Reshaping a minibinder against an ester cyclase

Let us begin with a phenylalanine. It sat in a loop of our target, an ester cyclase from Acidisoma cellulosilyticum, just past an arginine and a proline, and beside a helix bearing a methionine and several charged side chains. Across this site lay a 63-residue minibinder. Every structure and outcome you will meet here was computed, and none was measured in a laboratory.

The target: MTKTELSDLYRDYIACLNAQDWPRLGQFVHQQAVHNGRPFGLTGYRAMLEQDFRDIPDLHFTIQRLIVDPPMIASRLQFDCTPRASFLGLPVNGRRISFTENVFYECRDGKIADVWSVIDKPAIEAQL

The starting binder: NEEALYNALSEAFSWISDNFGYGRPATEEEIEEAAEKLDELIEKYGVTDKEQAKQAMLAYATR

Computed backbone of the complex, before any changes:
């Protein structure tokens, strides 16, 4: 897969999440997907994302930085959203917050297979 | 039986978020409580791949 092909796949994946087009998720995410060393599988990955949208109804993924070096993707995602209750153990409770997530992905079989994610929790704490 | 697995996990994750809070790692005691809840949901939905259900629940509860 070329850099351009992988970049396009990633942008389409993010568009799929923002559209909540769950039937298409398996086009982008591997059946045996692992997130931060934990084997969610595609089914668990989807259930997690759907729950994320239930807990943060205005959740929206904005790509701020994207670096692609096949099979690797590195992305910085921006969020400006309103978690309804606690978030990351913090008492957000319906306040609108802004934060970033830095994510590394490794692809296998043309799909996202491993995800390593870090959310900027100190930035959220500073807003509370 | 992917539909059964999905239904069980969707309800389990909702229960975990409602009871333990969204987006924080569960404690050891909370994980045991979540496991008991998952056992109920496995039976309710007829999940055949119990190990996959347990691994996905643990992944969610400890993320």
């Amino acid at each position: 897969m070329t850099k351009t092909e992988l970049s396009d796949l990633y942008r389409d994946y993010i568009a799929c999440l923002n559209a909540q087009d769950w039937p298409r998720l398996g086009q982008f995410v591997h059946q045996q997907a692992v997130h931060n060393g934990r084997p969610f599988g595609l089914t668990g990955y989807r259930a997690m994302l759907e729950q994320d949208f239930r807990d943060i109804p205005d959740l929206h993924f904005t790509i701020q930085r994207l670096i692609v070096d096949p099979p690797m993707i590195a992305s910085r995602l921006q969020f400006d959203c309103t978690p309804r209750a606690s978030f990351l153990g913090l008492p957000v409770n319906g306040r609108r917050i802004s934060f970033t997530e830095n994510v590394f992905y490794e692809c296998r079989d043309g799909k996202i297979a491993d995800v390593w994610s870090v959310i900027d929790k100190p930035a959220i704490e500073a807003q509370l | 039986n992917e539909e059964a697995l999905y239904n069980a996990l969707s309800e389990a994750f909702s229960w975990i978020s409602d009871n333990f809070g969204y987006g924080r790692p569960a404690t050891e005691e909370e994980i045991e409580e979540a496991a008991e809840k998952l056992d109920e949901l496995i039976e309710k939905y007829g999940v055949t791949d119990k190990e996959q259900a347990k691994q996905a629940m643990l992944a969610y509860a400890t993320r």

The binder's first helix ran along the target's Thr43 to Asp55, its following loop reached toward Phe87 and Leu88, and its third helix lay over Arg38, Pro39 and Phe40. Each variant was built from, and compared with, the best design up to that point, which I will call the parent. All changes were in the binder.

Variant 1. When Y22L was applied, predicted binding fell sharply. From its loop, the binder's Tyr22 had hydrogen-bonded to the target's Asp52 and nestled against Asp55, Ile56 and Phe87, while its backbone paired with that of Leu88. With leucine, the binder could not be placed reliably. A shorter, purely greasy side chain presumably could not serve this partly acidic patch.

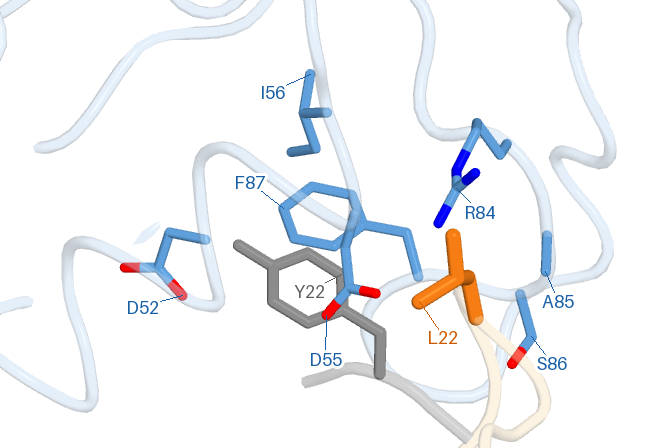
Y22L laid onto the parent's pose near Asp52, Ile56 and Phe87, with the old side chain gray, the new one orange and target residues blue. Each close-up shows one of several predicted models, with close polar atoms joined by dashes; the text counts only contacts that most of the models share.

Variant 2. The Y22H variant was predicted to bind far less tightly than the parent. The binder shifted position, and His22 found no lasting partner. Histidine offered a ring and hydrogen bonding, but perhaps lacked the reach to span the target's Phe87 and Asp52 as tyrosine had.

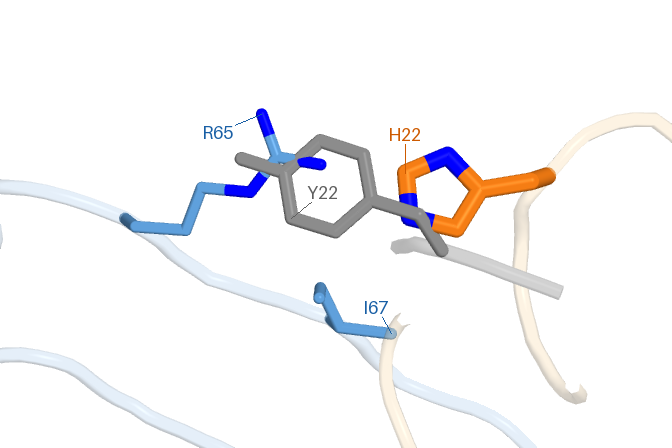
Y22H near the target's Arg65 and Ile67, with the parent laid onto the variant's pose.

Variant 3. For A56P with R63W, modelled binding deteriorated badly. The binder's terminal Arg63 had leaned on the target's Met48 and formed a salt bridge with Asp52; tryptophan gave up both and only grazed Arg38. Pro56 sat closer against Phe40 than alanine had, but proline tends to strain a helix, here the third. Either change could have been responsible.

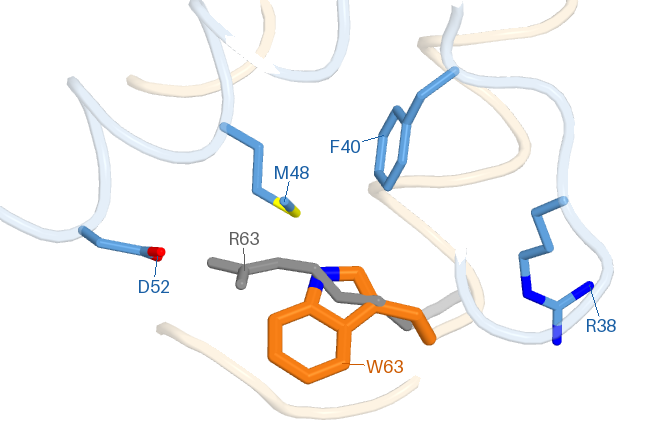
R63W, with the target's Arg38, Phe40, Met48 and Asp52.

Variant 4. According to the prediction, Y6K made the binder no better or worse at holding the target. Tyr6, in the first helix, had rested against the target's Thr43, Arg46, Ala47 and Glu50, with a hydrogen bond to Glu50. Lysine dropped these contacts and brought its positive charge close to Arg46. The contacts did not explain why that cost so little, and the parent stayed.

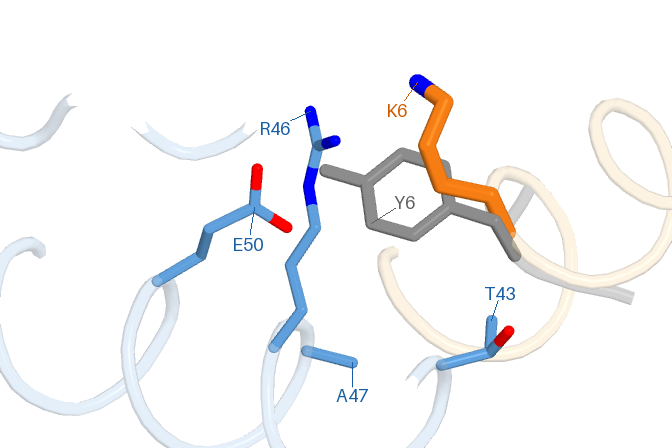
Y6K, with the target's Thr43, Arg46, Ala47 and Glu50.

Variant 5. With S10V and S14L in place, the binder appeared in the model to fall far short of the parent, and it had no dependable position. Both first-helix serines had brushed the target's Gln51, and Ser10 also Ala47 and Arg54. Larger, nonpolar side chains may have crowded this mostly polar surface, although the two changes were never separated.

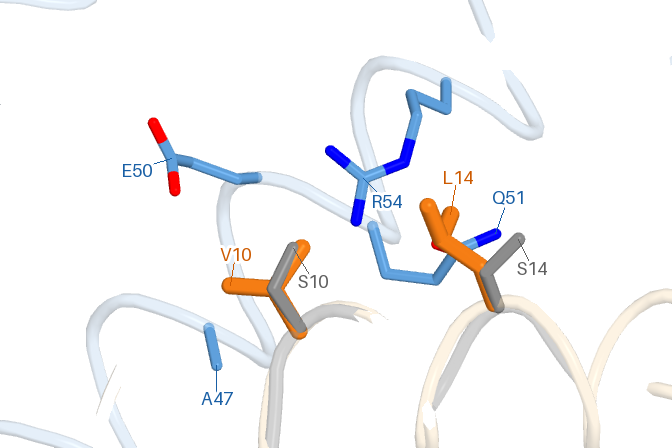
S10V and S14L laid onto the parent's pose, near the target's Ala47, Gln51 and Arg54.

Variant 6. Next came Y60H, and predicted binding was greatly diminished. Tyr60, on the third helix, had pressed against the target's Phe40, Met48 and Gln51; with histidine, the arrangement of the complex became uncertain. A smaller, more polar ring was probably a poor cover for the hydrophobic phenylalanine and methionine.

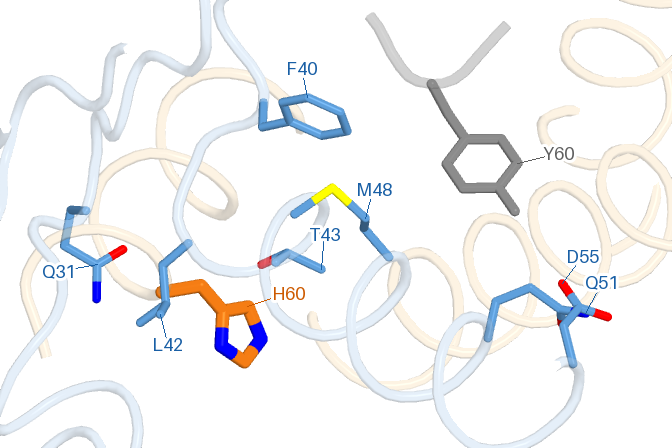
Y60H laid onto the parent's pose, near the target's Phe40, Met48 and Gln51.

Variant 7. When S17H was applied, computed binding went down. Like the serine before it in the first helix, histidine touched the target's Gln51 and hydrogen-bonded to Asp55, and it also lay against Asp55. But the binder's Phe13 lost Gln51, and its Tyr22 no longer sat snugly against Asp52 and Asp55. The extra bulk seemed to gain a local contact at its neighbours' expense.

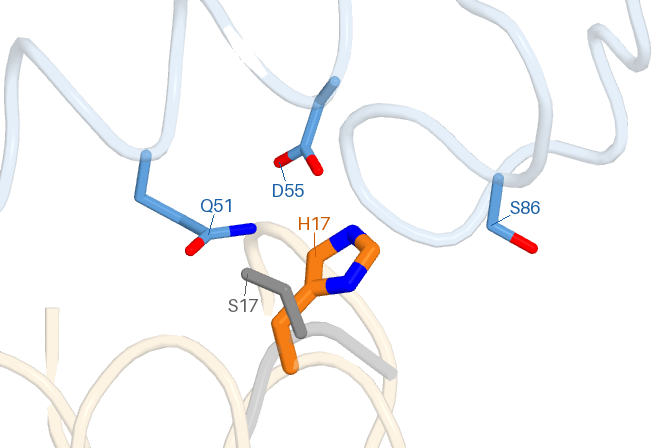
S17H, with the target's Gln51, Asp55 and Ser86.

Variant 8. The P25I variant was predicted to bind more tightly than the parent. Neither proline nor isoleucine at this loop position engaged the target consistently, and the binder's Gln55 even eased away from the target's Pro39, so the contacts did not explain the gain. Removing proline's backbone constraint may have helped the loop that carried Tyr22. This variant became the parent.

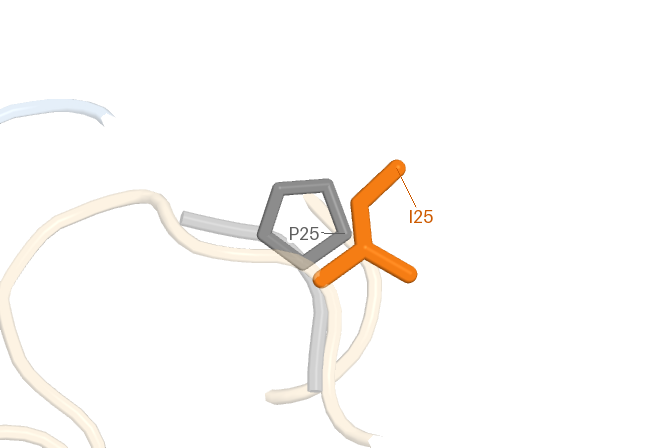
P25I, with no target residue near enough to be drawn.

Variant 9. For L9M with Y22F, modelled binding deteriorated severely, leaving no trustworthy placement. The binder's Leu9, in the first helix, had rested on the target's Thr43. Phenylalanine kept the ring of Tyr22 but removed the hydroxyl suited to bonding with the target's Asp52. That loss was a plausible cause, though the more flexible methionine could have contributed.

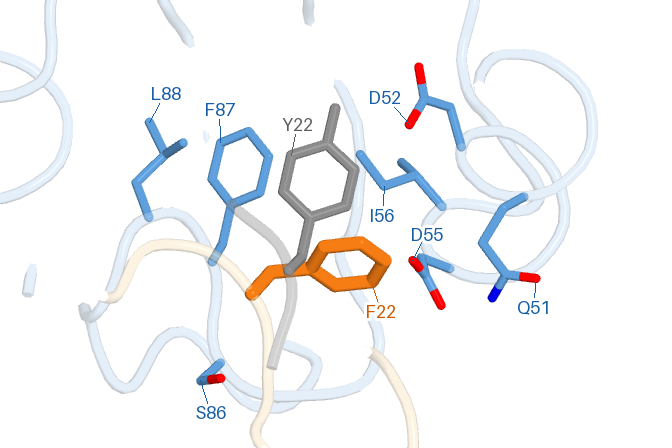
Y22F laid onto the parent's pose, near the target's Asp52, Ile56, Phe87 and Leu88.

Variant 10. According to the prediction, F13S made the binder far worse at holding the target. Phe13 had projected from the first helix into the middle of the site, among the target's Phe40, Gly44, Ala47, Met48 and Gln51. With serine, no convincing complex emerged. So small and polar a side chain probably left this largely hydrophobic surface unfilled.

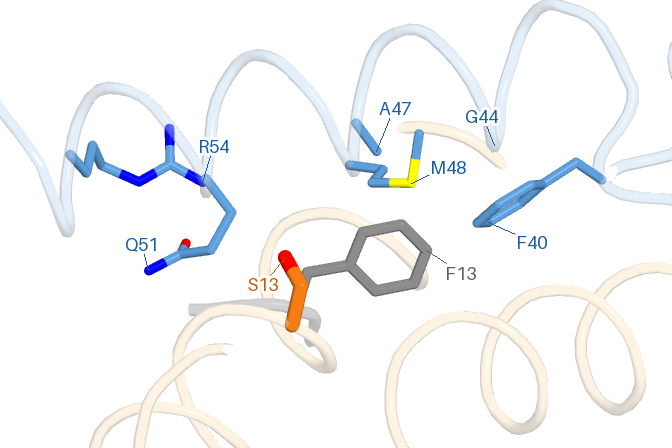
F13S, with the target's Phe40, Gly44, Ala47, Met48 and Gln51.

Variant 11. With Y60M and T62S in place, the binder appeared in the model to underperform the parent badly, and its position was unresolved. On the third helix, Tyr60 had covered the target's Phe40, Met48 and Gln51, and Thr62 had hydrogen-bonded to Arg38 through side chain and backbone. Serine kept a hydroxyl, whereas methionine discarded the ring. Given Y60H, I would suspect position 60, but this pair could not establish it.

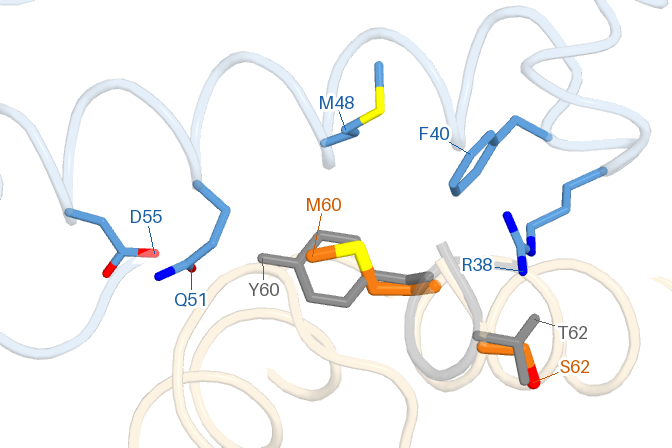
Y60M and T62S, with the target's Arg38, Phe40, Met48 and Gln51.

Variant 12. Then came L5K with Y22N, and predicted binding was much diminished, with no reliable fit to the site. Lysine put a charge where the first helix's Leu5 had met the target's Thr43. Asparagine could form hydrogen bonds but lacked the length and broad face that Tyr22 had offered the target's Asp52, Ile56 and Phe87. Their separate effects remained unknown.

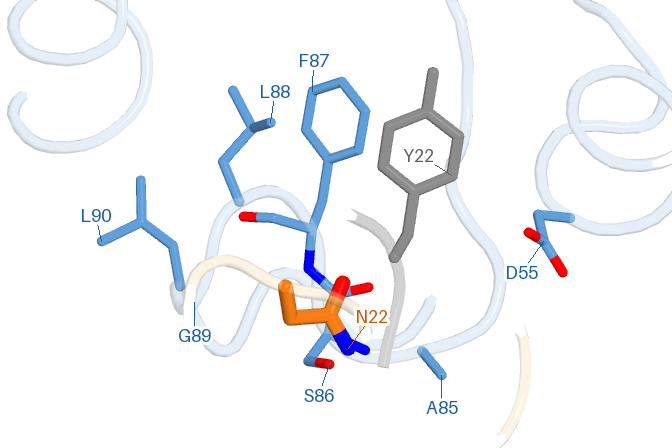
Y22N laid onto the parent's pose, near the target's Asp55, Phe87 and Leu88.

Variant 13. When Y6F was applied, computed binding dropped steeply, and the binder's placement became doubtful. Tyr6 had lain against the target's Thr43, Arg46 and Glu50, and phenylalanine could not keep its hydrogen bond to Glu50. Yet lysine had lost that bond harmlessly in the earlier parent. Perhaps this position, beside charged residues, simply needed a polar tip; the contacts did not settle it.

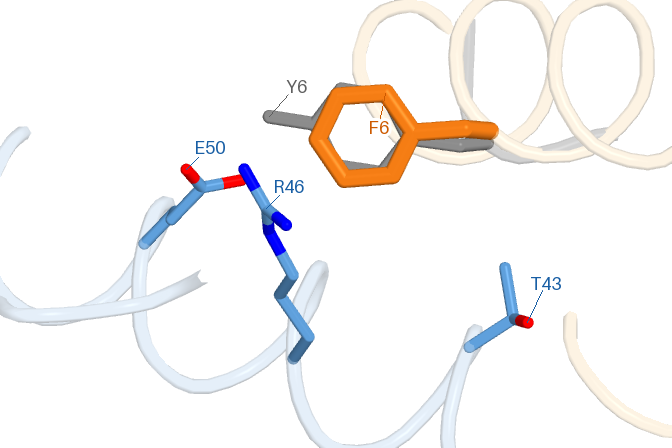
Y6F laid onto the parent's pose, near the target's Thr43, Arg46 and Glu50.

Variant 14. The F13Q variant was predicted to bind far less tightly than the parent. Glutamine still touched the target's Ala47 and Met48, and added a hydrogen bond to the Met48 backbone, but it lost Phe40, Gly44 and Gln51. The binder's Ser10 also lost a hydrogen bond it made to the target's Arg54 in this parent. A new polar bond apparently could not replace the ring's broad hydrophobic contact.

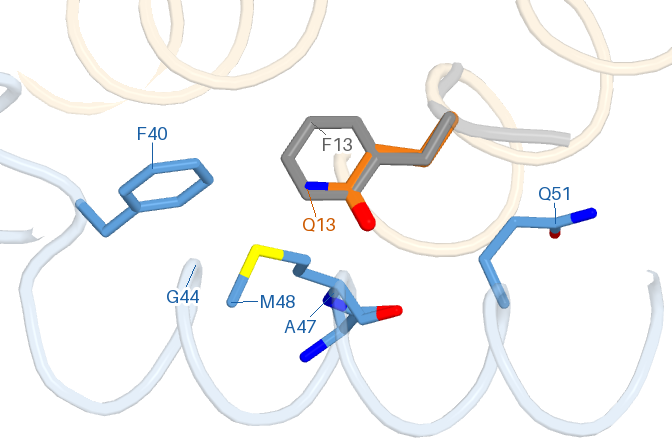
F13Q, with the target's Phe40, Gly44, Ala47, Met48 and Gln51.

Variant 15. For F13A with A56R, modelled binding deteriorated sharply, and no clear binding position survived. Alanine removed the ring that had met the target's Phe40 and Met48, while arginine put a long, charged side chain where the binder's Ala56 had skimmed Phe40 and Gly44. The earlier changes at position 13 suggested that losing the ring was enough, so arginine could not be judged.

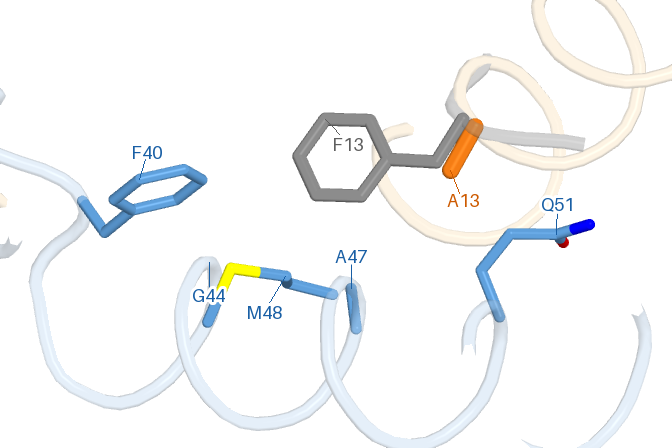
F13A laid onto the parent's pose, near the target's Phe40, Ala47 and Met48.

Variant 16. According to the prediction, A26L with Q55A made the binder better at holding the target. Position 26, in the loop, remained out of regular contact, and position 55, on the third helix, only grazed the target's Pro39 before and after. Around them, the binder's Gln52 gained a hydrogen bond to the Pro39 backbone, Ala56 settled against Phe40, and Leu58 against Arg38. Hydrogen bonds from its Ser10 to Arg54, Ser17 to Asp55, and Thr62 backbone to Arg38 disappeared. The third helix may have seated more closely, though neither change alone could take the credit. Both were carried forward into the new parent.

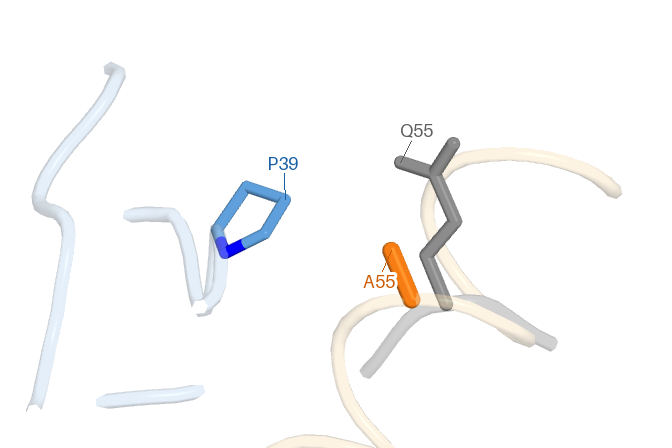
Q55A, with the target's Pro39.

Variant 17. With E2D in place, the binder appeared in the model to match the parent. At the start of the first helix, glutamate and aspartate alike made only glancing contact with the target's Thr43. Shortening a peripheral side chain while keeping its charge presumably altered little, and the parent was retained.

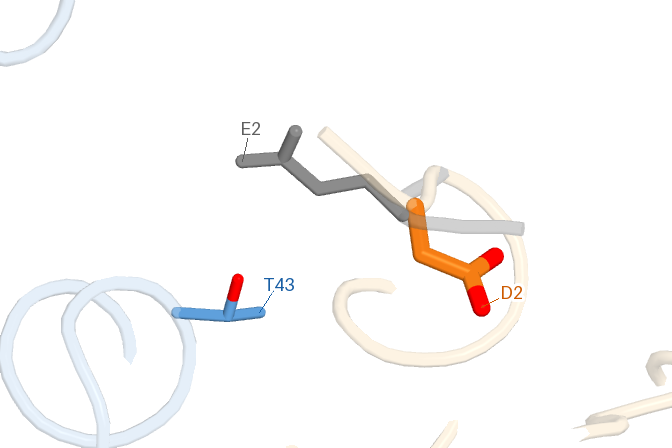
E2D, with the target's Thr43.

Variant 18. Y6F was paired with E51D, and predicted binding was greatly diminished, with the complex poorly defined. The binder's Glu51, on the third helix, had no regular partner on the target, while phenylalanine again removed the hydroxyl that had faced the target's Glu50. Y6F alone had been very costly in the previous parent, making it the likelier cause.

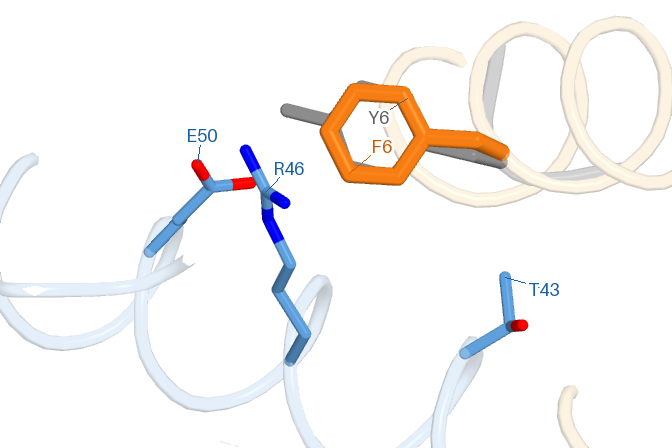
Y6F laid onto the parent's pose, near the target's Thr43, Arg46 and Glu50.

The best design overall was therefore variant 16, carrying P25I, A26L and Q55A. It was predicted to bind far better than the starting binder, with a confidently modelled interface.

Its sequence: NEEALYNALSEAFSWISDNFGYGRILTEEEIEEAAEKLDELIEKYGVTDKEQAKAAMLAYATR

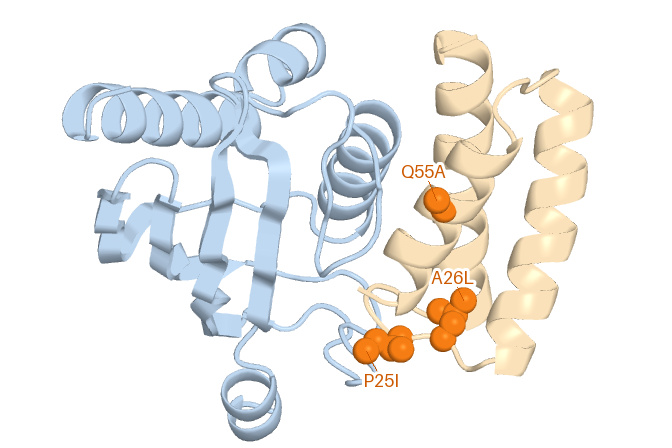
The whole final complex, with the target pale blue, the binder pale orange and the side chains that differ from the start as orange spheres.

So what did this target want? The predictions favored large aromatic side chains at binder positions 13 and 60, phenylalanine and tyrosine, over the target's Phe40 and Met48. They favored tyrosine at 22, with its ring against Ile56 and Phe87, its hydrogen bond to Asp52 and its backbone paired with Leu88. At position 6, beside Arg46 and Glu50, they accepted tyrosine or lysine but not phenylalanine.

Around these, the best model kept the binder's Leu5 and Leu9 on the target's Thr43, Gln52 bonded to the backbone of Pro39 and Phe40, Thr62 bonded to Arg38, and Arg63 paired with Asp52, though none was tested alone. The predicted gains came from positions with little direct contact: isoleucine at 25, and leucine at 26 together with alanine at 55. Above all, the predictions favored a binder that avoided smaller or more polar replacements for its central rings, and avoided added bulk near the target's Gln51, where serine served better at 17 and, as a pair, at 10 and 14.